How an antibody meets Protein GrpE

The target is Protein GrpE from Cyanophyceae, possibly just one domain of it, and the binder is an antibody Fv.

Target sequence: MLNSDRQGIELIRRNFLDLLKQHQIVPISVLEQKFDPECMYALGQQTSDAPPNTVIQEVVRGYRYRDRVLREAQVIVSTDKTR
Starting antibody, with each chain numbered sequentially: VH: QVQLQESGPGLVKPSETLSLTCTVSGGSISSSRYSWGWIRQPPGKGLEWIGSILNHNITNYNPSLKSRVTISVDTSKNQFSLKMNSMTAADTAVYYCARFRLVPILSLGGRQVWVIDYWGQGTLVTVSS VL: QSALTQPPSVSGAPGQRVAISCTGSSANIGGSFIVHWYQQLPRTAPKLLIYGNSKRPSGVPDRFSGSQSGTSASLVITGLQPEDEADYFCQSEDRRSLTEVFGTGTKVTVL

Folding the sequences together gives this model.
């Protein structure tokens, strides 16, 4: 894939995100946040250096309309090291 | 067509560790859209989920069992396994291995959920002295 | 942790309609109650029957249908056949505890 093709795809993606923002639809910020089941769905848990119950990976981006969750983010969360 | 087959001992002494293996054939155990898990059923009773594993290191365990359960993957053998410590008579059950598929539900806005789409035939594990 | 509640048994004559309820103890946080159903024929492993409340996998007859409202779901079998005699389990997720939860199971008897 040429660099110009990658830049073109990023411009289209940014324009789409800007259009959503104009209509008050914004991504839910999840990475490094505490897991919140009101706006997130956990696909699984993984041991890491992060505190337990912390989002360590965003798998699917979620979105809000004003104060309403349109689509939950789907995430991987940190858990305790156990046997 | 994917097939799952449990193997391991049918008899375990109290306080010892159960070790079961599930061999997967007809498909690869490595995938971001499948997780692999264990469910048990005491004779004549209902189903209890034990836990599951995705990508060898992303796990979920039933909180009531988490302290004594480990699920692991051996990709070289296309197998995953269950270890359950401190077995008691209450742990006597048929143990099933299972494949969970991550499925989008279009009527729910494309939300993805884990659905069990393949089950092993089950192996009876009896805990007795 | 609480199993989903199902009636222990239901029965019907061939050709009749039976319904099996599946009731959760609390609403899911941040989403709808999403229920899957499994059929377990005698001495066999369970198999997927209905997923995502109402979707039938390929090969499942359309006499099996599912629905969901609130914290309750229903599996309906119309045109009951002798081969439908089995145990039926619902399953959902507890989103707070990240746990897969099964129902208590319902034995369907064909008279």
């Amino acid at each position: 894939m040429l660099n110009s093709d990658r830049q073109g795809i990023e411009l289209i993606r940014r324009n789409f995100l800007d259009l959503l923002k104009q209509h008050q639809i914004v991504p839910i910020s999840v990475l490094e946040q505490k897991f919140d089941p009101e706006c997130m769905y956990a696909l699984g848990q993984q041991t890491s250096d992060a505190p337990p119950n912390t989002v360590i990976q965003e798998v699917v981006r979620g979105y809000r309309y004003r104060d309403r969750v349109l689509r939950e983010a789907q995430v991987i969360v940190s858990t305790d090291k156990t046997r | 067509q994917v097939q799952l087959q449990e193997s391991g001992p049918g008899l375990v002494k109290p306080s010892e560790t159960l070790s079961l293996t599930c061999t997967v054939s007809g498909g690869s155990i490595s995938s971001s859209r499948y997780s692999w898990g264990w469910i048990r059923q005491p004779p004549g009773k209902g189903l209890e989920w034990i836990g599951s594993i995705l990508n060898h290191n992303i796990t979920n365990y039933n909180p009531s069992l988490k302290s004594r359960v480990t699920i692991s993957v051996d990709t070289s053998k296309n197998q995953f396994s269950l270890k359950m410590n401190s077995m008691t008579a209450a742990d006597t059950a048929v143990y099933y291995c299972a494949r969970f598929r991550l499925v989008p539900i279009l009527s729910l806005g494309g939300r993805q959920v884990w659905v069990i789409d393949y089950w092993g035939q089950g192996t009876l594990v009896t805990v007795s002295s | 942790q609480s199993a989903l509640t199902q009636p222990p048994s239901v029965s019907g004559a061939p050709g009749q309609r039976v319904a099996i309820s599946c009731t959760g103890s609390s609403a899911n946080i941040g989403g709808s109650f999403i229920v899957h159903w499994y059929q377990q024929l005698p001495r066999t492993a369970p198999k997927l029957l209905i997923y995502g409340n109402s979707k039938r996998p390929s090969g499942v007859p359309d006499r099996f249908s599912g629905s969901q409202s609130g914290t309750s779901a229903s599996l309906v079998i119309t045109g009951l056949q002798p081969e439908d005699e089995a145990d039926y389990f619902c399953q959902s997720e507890d989103r707070r505890s990240l746990t897969e939860v099964f129902g208590t199971g319902t034995k369907v008897t064909v008279l």

Every structure and every change in binding described here is computed, coming from a model that judges predicted interfaces, and none of it has been measured.

Would a mutant carrying heavy-chain G110I bind the target less well than the starting design, which is the best design so far? No, it is predicted to bind better, and it becomes the new best design. G110 sits in CDR-H3 and, having no side chain, makes no lasting contact with the target. I110 lies against target R71. A likely reason is that isoleucine offers a nonpolar surface to the carbon chain of that arginine. In the light chain, the backbone of G30 also picks up an H-bond to target E38.

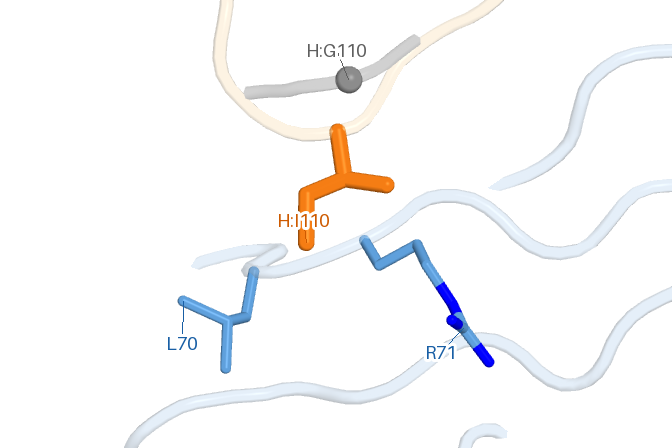
Close-up of heavy-chain G110I near target L70 and R71, with the old side chain in gray, the new one in orange and the target's residues in blue; the old binder is laid onto the new pose. Here and below, any dashes link polar atoms that lie close in one sampled model; only those that persist from model to model count as bonds in the text.

Is a mutant with heavy-chain V113W and light-chain G30N worth pursuing for binding? No, the pair is predicted to bind worse, so G110I remains the only mutation carried forward. In CDR-H3, position 113 only grazes target Y41, and the large tryptophan touches it no more than valine does. In CDR-L1, G30 reaches target E38 through its backbone, while N30 does so through its side chain. Nearby, light-chain R95 loses its H-bonds to the backbone of target P37 and M40, which may be part of the cost. Some new H-bonds form elsewhere, so the contacts don't settle the matter, nor do they show which mutation is to blame.

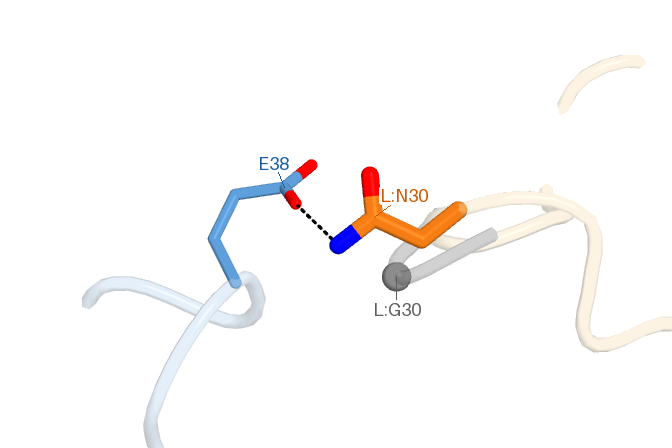
Close-up of light-chain G30N near target E38, with the old binder laid onto the new pose.

Imagine a version of this binder that differs from the best design so far only by heavy-chain T59G and light-chain R95L. How would its affinity for the target compare? It is predicted to be about the same, and the best design stays as it is. T59, in CDR-H2, pairs with target Q45 backbone to backbone, and G59 keeps that pairing, as one might expect when the side chain plays no part in it. R95, in CDR-L3, has more to lose: a salt bridge with target E72 and H-bonds to the backbone of P37 and M40. L95 only lies against P37. Heavy-chain I58 and V113 gain contacts with target Q46 and Y41, which may offset some of the loss.

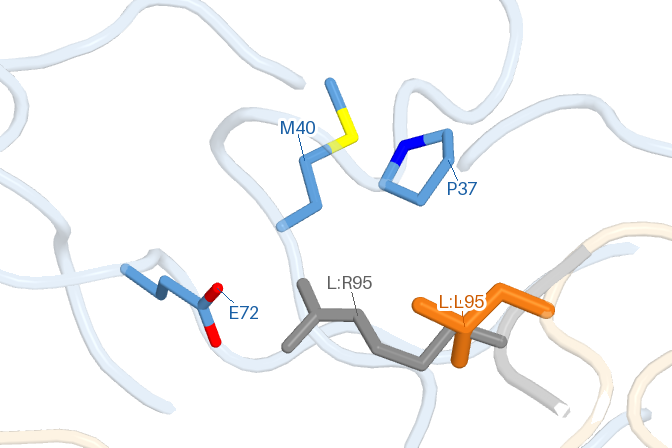
Close-up of light-chain R95L near target P37, M40 and E72.

Would a mutant with light-chain R95I and L98D bind the target less well than the best design so far? Yes, far less well, according to the prediction, and neither mutation is kept. Both positions are in CDR-L3. R95 holds its salt bridge with target E72, while L98 rests against target F35, A42 and Q45. The model cannot place the mutant reliably, so its new contacts can't be read. One plausible problem is that aspartate brings a charge to a spot where leucine meets nonpolar F35 and A42, but the two mutations are not separated here.

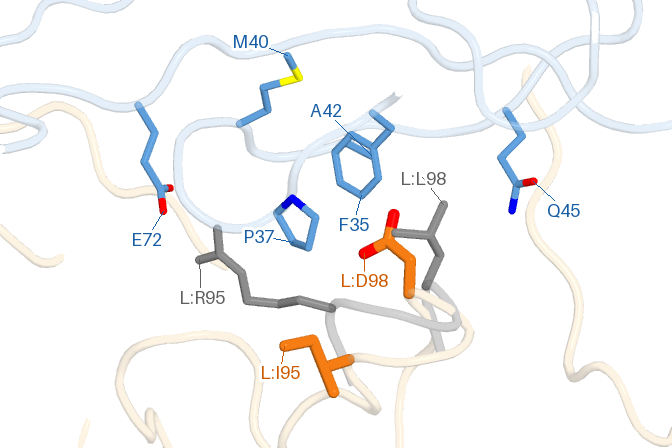
Close-up of light-chain R95I and L98D near target F35, P37, M40, A42, Q45 and E72, with the mutant laid onto the earlier design's pose.

Is the light-chain I29Y mutant worth pursuing for binding? Not on this prediction: its binding is essentially unchanged, and the best design stands. I29, in CDR-L1, lies against target P37 and E38, and Y29 makes no lasting contact with the target. The H-bond from the backbone of G30 to E38 disappears too, as do those from R95 to the backbone of P37 and M40. In exchange, R95 settles against target Y41, and heavy-chain I110 forms a backbone pairing with E72. The gains and losses may roughly cancel.

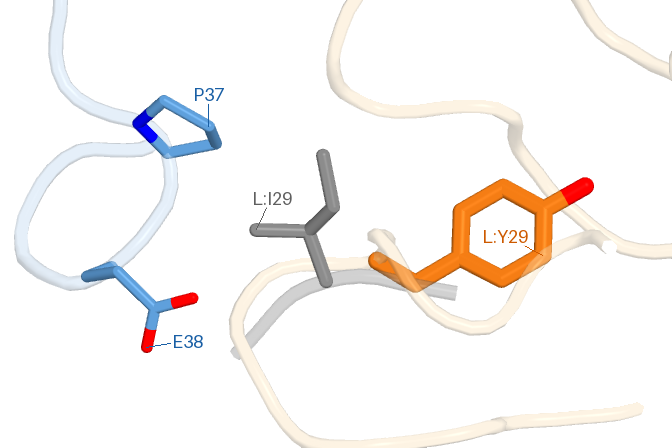
Close-up of light-chain I29Y near target P37 and E38.

Suppose the best design so far is altered only by heavy-chain I58D and light-chain R95M. How would its affinity for the target compare? It is predicted to be far lower, and the best design does not change. In CDR-H2, I58 lies against target G44 and I76. In CDR-L3, R95 has its salt bridge with E72. No trustworthy pose emerges for the mutant, so there are no new contacts to compare. Aspartate is charged and poorly suited to a nonpolar neighbor like I76, which may explain part of the drop, while methionine cannot replace arginine's charge.

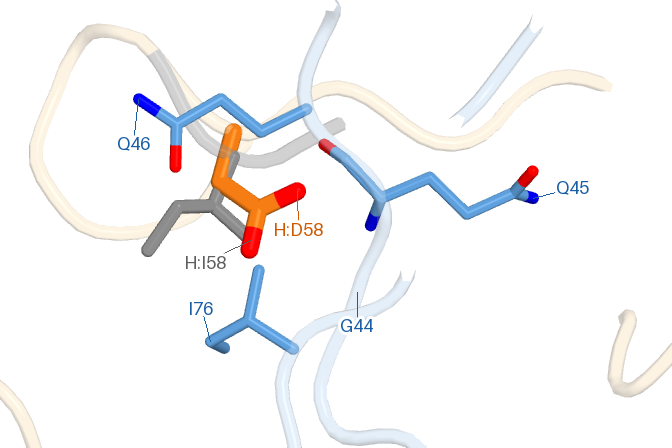
Close-up of heavy-chain I58D near target G44, Q45, Q46 and I76, with the mutant laid onto the earlier design's pose.

Would a mutant with heavy-chain I58V and light-chain R95Y bind the target less well than the best design so far? Yes, the model expects it to bind far less well, and it is set aside. V58 still rests against target G44 and I76, just as I58 does. The visible change is in CDR-L3, where Y95 lies against target Y41 but no longer has the salt bridge with E72 or the H-bonds to the backbone of P37 and M40. Light-chain I29 and G30 also lose their contacts with P37 and E38. The lost contacts point toward position 95, though the pair alone cannot prove it.

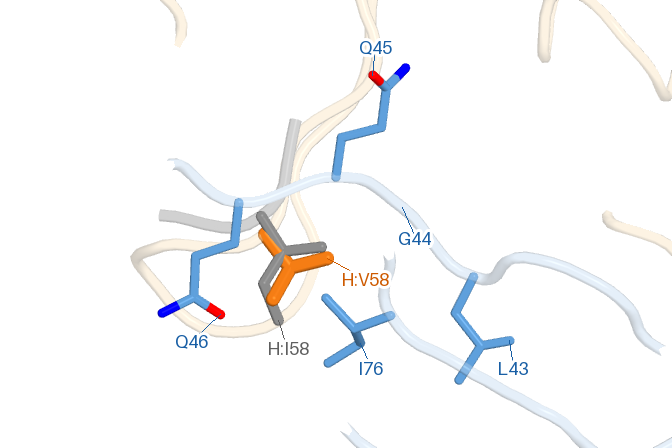
Close-up of heavy-chain I58V near target L43, G44, Q45, Q46 and I76.

Is a mutant with heavy-chain N57Y and I58N worth pursuing for binding? No, it is predicted to bind far worse, and both positions keep their original residues. These neighbors sit in CDR-H2. N57 makes only slight contact with target Q45 and Q46, whereas I58 rests firmly against G44 and I76. Again the model offers no dependable pose. Asparagine is polar where isoleucine meets I76, which may well hurt, but the bulky tyrosine next door could also contribute.

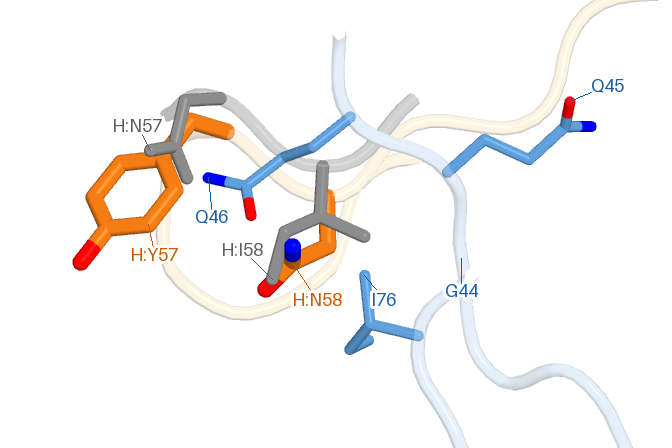
Close-up of heavy-chain N57Y and I58N near target G44, Q45, Q46 and I76.

Picture the best design so far with only light-chain G30I and L98N changed. How would its affinity for the target compare? Lower, the model predicts, so neither mutation is carried forward. In CDR-L1, I30 lies against target P37 and E38, replacing the H-bond from G30's backbone to E38. In CDR-L3, N98 makes only faint contact with F35, A42 and Q45, where L98 rests closely. Trading a nonpolar side chain for a polar one beside F35 and A42 is a likely weakness, although the pair leaves the blame shared.

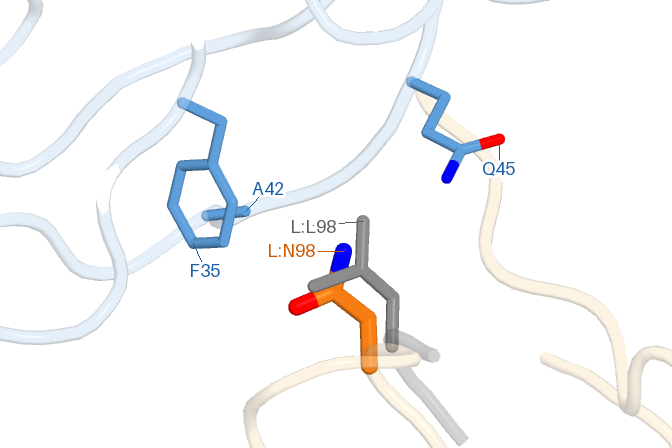
Close-up of light-chain L98N near target F35, A42 and Q45.

Would the heavy-chain I110W mutant bind the target less well than the best design so far? Yes, it is predicted to bind less well, and I110 stays. This CDR-H3 position is where isoleucine lies against target R71. W110, though much larger, has no lasting contact with the target, and the H-bond from the backbone of light-chain G30 to E38 is lost as well. Since this is a single mutation, the result belongs to it. Perhaps tryptophan is simply too bulky for the space that isoleucine fills.

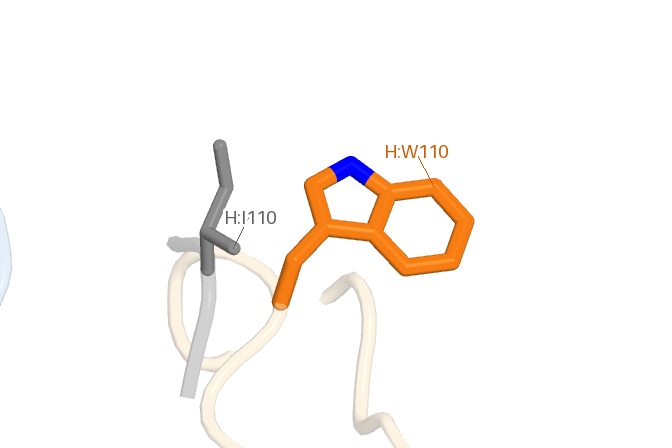
Close-up of heavy-chain I110W, with the old binder laid onto the new pose and no target residue close enough to be drawn.

Is a mutant with light-chain I29W and R95P worth pursuing for binding? No, its binding is predicted to be far worse, and the best design is unchanged. In CDR-L1, W29 loses the contact that I29 has with target P37 and E38. In CDR-L3, P95 lies against P37 but has neither the salt bridge with E72 nor the H-bonds to the backbone of P37 and M40. Proline has no charge to offer E72, a probable part of the loss, but the two mutations can't be told apart.

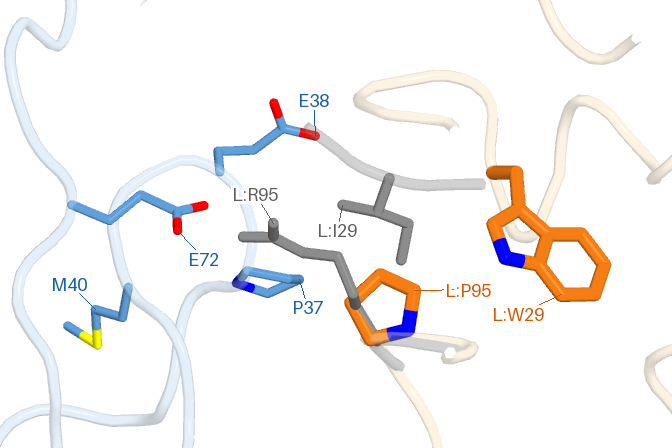
Close-up of light-chain I29W and R95P near target P37, E38, M40 and E72.

Now take the best design so far and change only light-chain R95N. How would its affinity for the target compare? It is predicted to be lower, and R95 is retained. N95 is not idle: its side chain H-bonds to the backbone of target M40 and A42, and it lies against Y41. What it cannot do is form the salt bridge with E72, because asparagine is neutral. That is a reasonable explanation for this single mutation, but not a complete rule, since R95L together with T59G comes out about level.

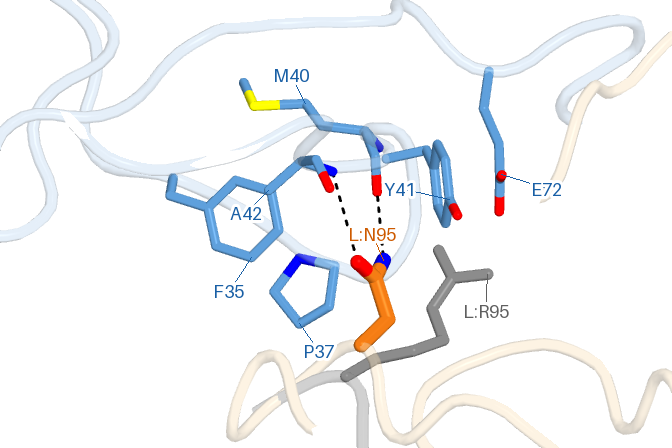
Close-up of light-chain R95N near target F35, P37, M40, Y41, A42 and E72.

Would a mutant with heavy-chain N60S and light-chain G31V bind the target less well than the best design so far? No, it is predicted to bind better, and both mutations join G110I in the new best design. In CDR-H2, N60 has an H-bond to target Q45, while the smaller S60 only brushes L43, G44 and Q45. In CDR-L1, G31 has no lasting contact, but V31 lies against E38. Elsewhere, heavy-chain R111 comes to rest against target V69, I110 pairs with E72 backbone to backbone, and light-chain R95 lies against Y41. These gains may outweigh the lost H-bond, but the mutations share the credit.

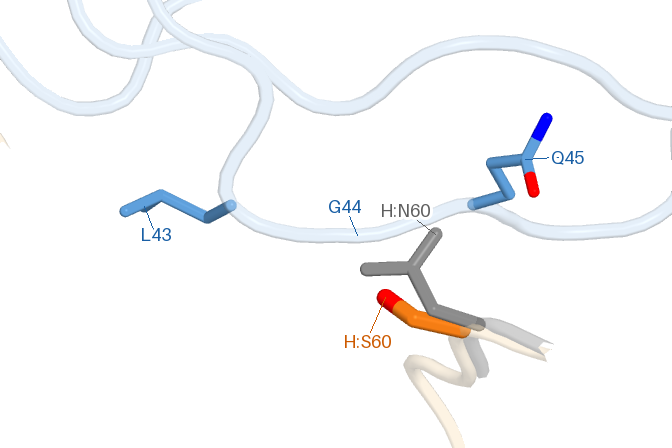
Close-up of heavy-chain N60S near target L43, G44 and Q45.

Is a mutant with heavy-chain P104E and Q112S worth pursuing for binding? Yes, it is predicted to bind better, and both mutations are kept in the new best design. Both sit in CDR-H3. P104 has no lasting contact with the target, whereas E104 forms a salt bridge with target R71, a natural match of opposite charges. S112 still lies against Y41 and keeps its backbone H-bond to E72, while an H-bond to Q74 replaces the packing of Q112 there. R111 also gains an H-bond to the backbone of E38. The new salt bridge is an attractive explanation, but nothing here isolates it.

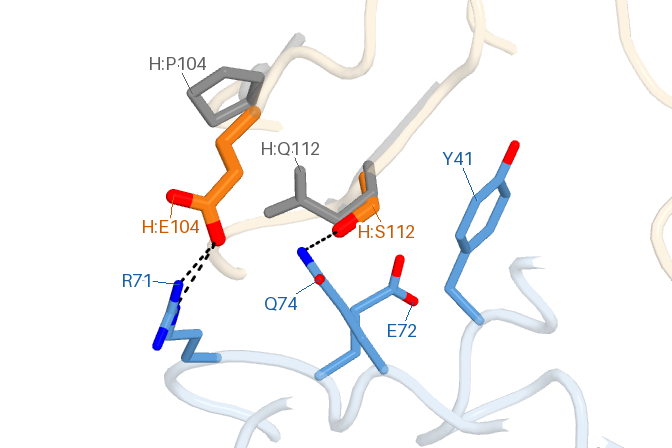
Close-up of heavy-chain P104E and Q112S near target Y41, R71, E72 and Q74.

Imagine that the best design so far differs only by heavy-chain I58V. How would its affinity for the target compare? The model expects it to be about the same, so I58 stays. V58 keeps the contact with target G44 and I76 but loses the one with Q46. Valine is slightly smaller yet still nonpolar, which probably explains why so little changes. This also makes I58V a less likely culprit in the earlier pair with R95Y, though that pair was tested on an earlier design.

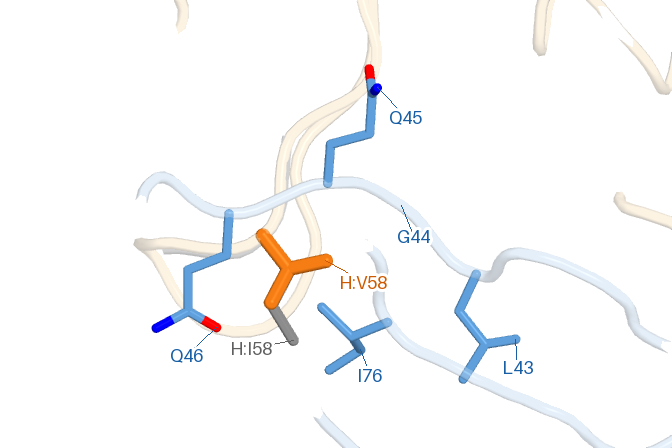
Close-up of heavy-chain I58V near target L43, G44, Q45, Q46 and I76.

The overall best design therefore carries heavy-chain G110I, N60S, P104E and Q112S with light-chain G31V, and it is predicted to bind far better than the starting design.

Final antibody: VH: QVQLQESGPGLVKPSETLSLTCTVSGGSISSSRYSWGWIRQPPGKGLEWIGSILNHNITSYNPSLKSRVTISVDTSKNQFSLKMNSMTAADTAVYYCARFRLVEILSLGIRSVWVIDYWGQGTLVTVSS VL: QSALTQPPSVSGAPGQRVAISCTGSSANIGVSFIVHWYQQLPRTAPKLLIYGNSKRPSGVPDRFSGSQSGTSASLVITGLQPEDEADYFCQSEDRRSLTEVFGTGTKVTVL

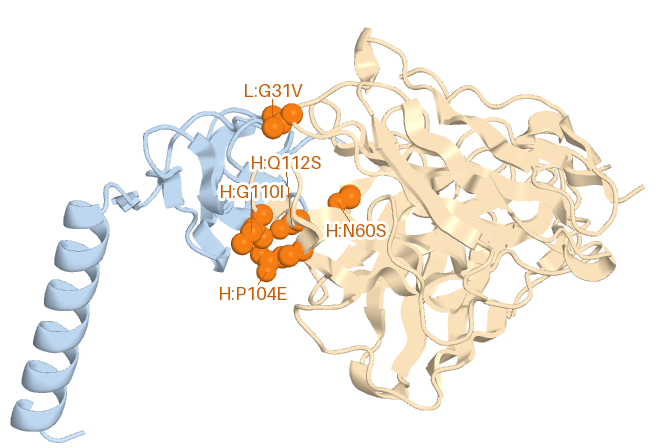
The whole final complex, with the target in pale blue, the binder in pale orange and the side chains that differ from the start shown as orange spheres.

What does this target want from a binder? The predictions favor a nonpolar side chain at heavy-chain position 58, against target G44 and I76. Valine serves about as well as isoleucine, while the pairs that put aspartate or asparagine there fare far worse. Next door, T59 works through its backbone, so its side chain may matter little.

In CDR-H3, position 110 favors a mid-sized nonpolar residue beside R71: isoleucine is predicted to beat both glycine and tryptophan. Charge is useful around it. E104 faces target R71, and R111 faces target E72, though the benefit of E104 is known only together with Q112S, and R111 is never varied.

In the light chain, keeping arginine at position 95 is the safest choice, since it can pair with E72. No replacement is predicted to improve binding, and asparagine alone weakens it, but the level result for the pair with leucine leaves room for doubt. Position 98 appears to want a nonpolar side chain against F35 and A42, as both pairs with a polar or charged residue there lose out. CDR-L1 seems more forgiving: I29Y changes little, and G31V is part of a pair that improves binding.

So the predictions advise against polar or charged residues at the nonpolar contacts, against giving up the charge at position 95 without good reason, and against assuming that a bigger side chain will reach more of the target.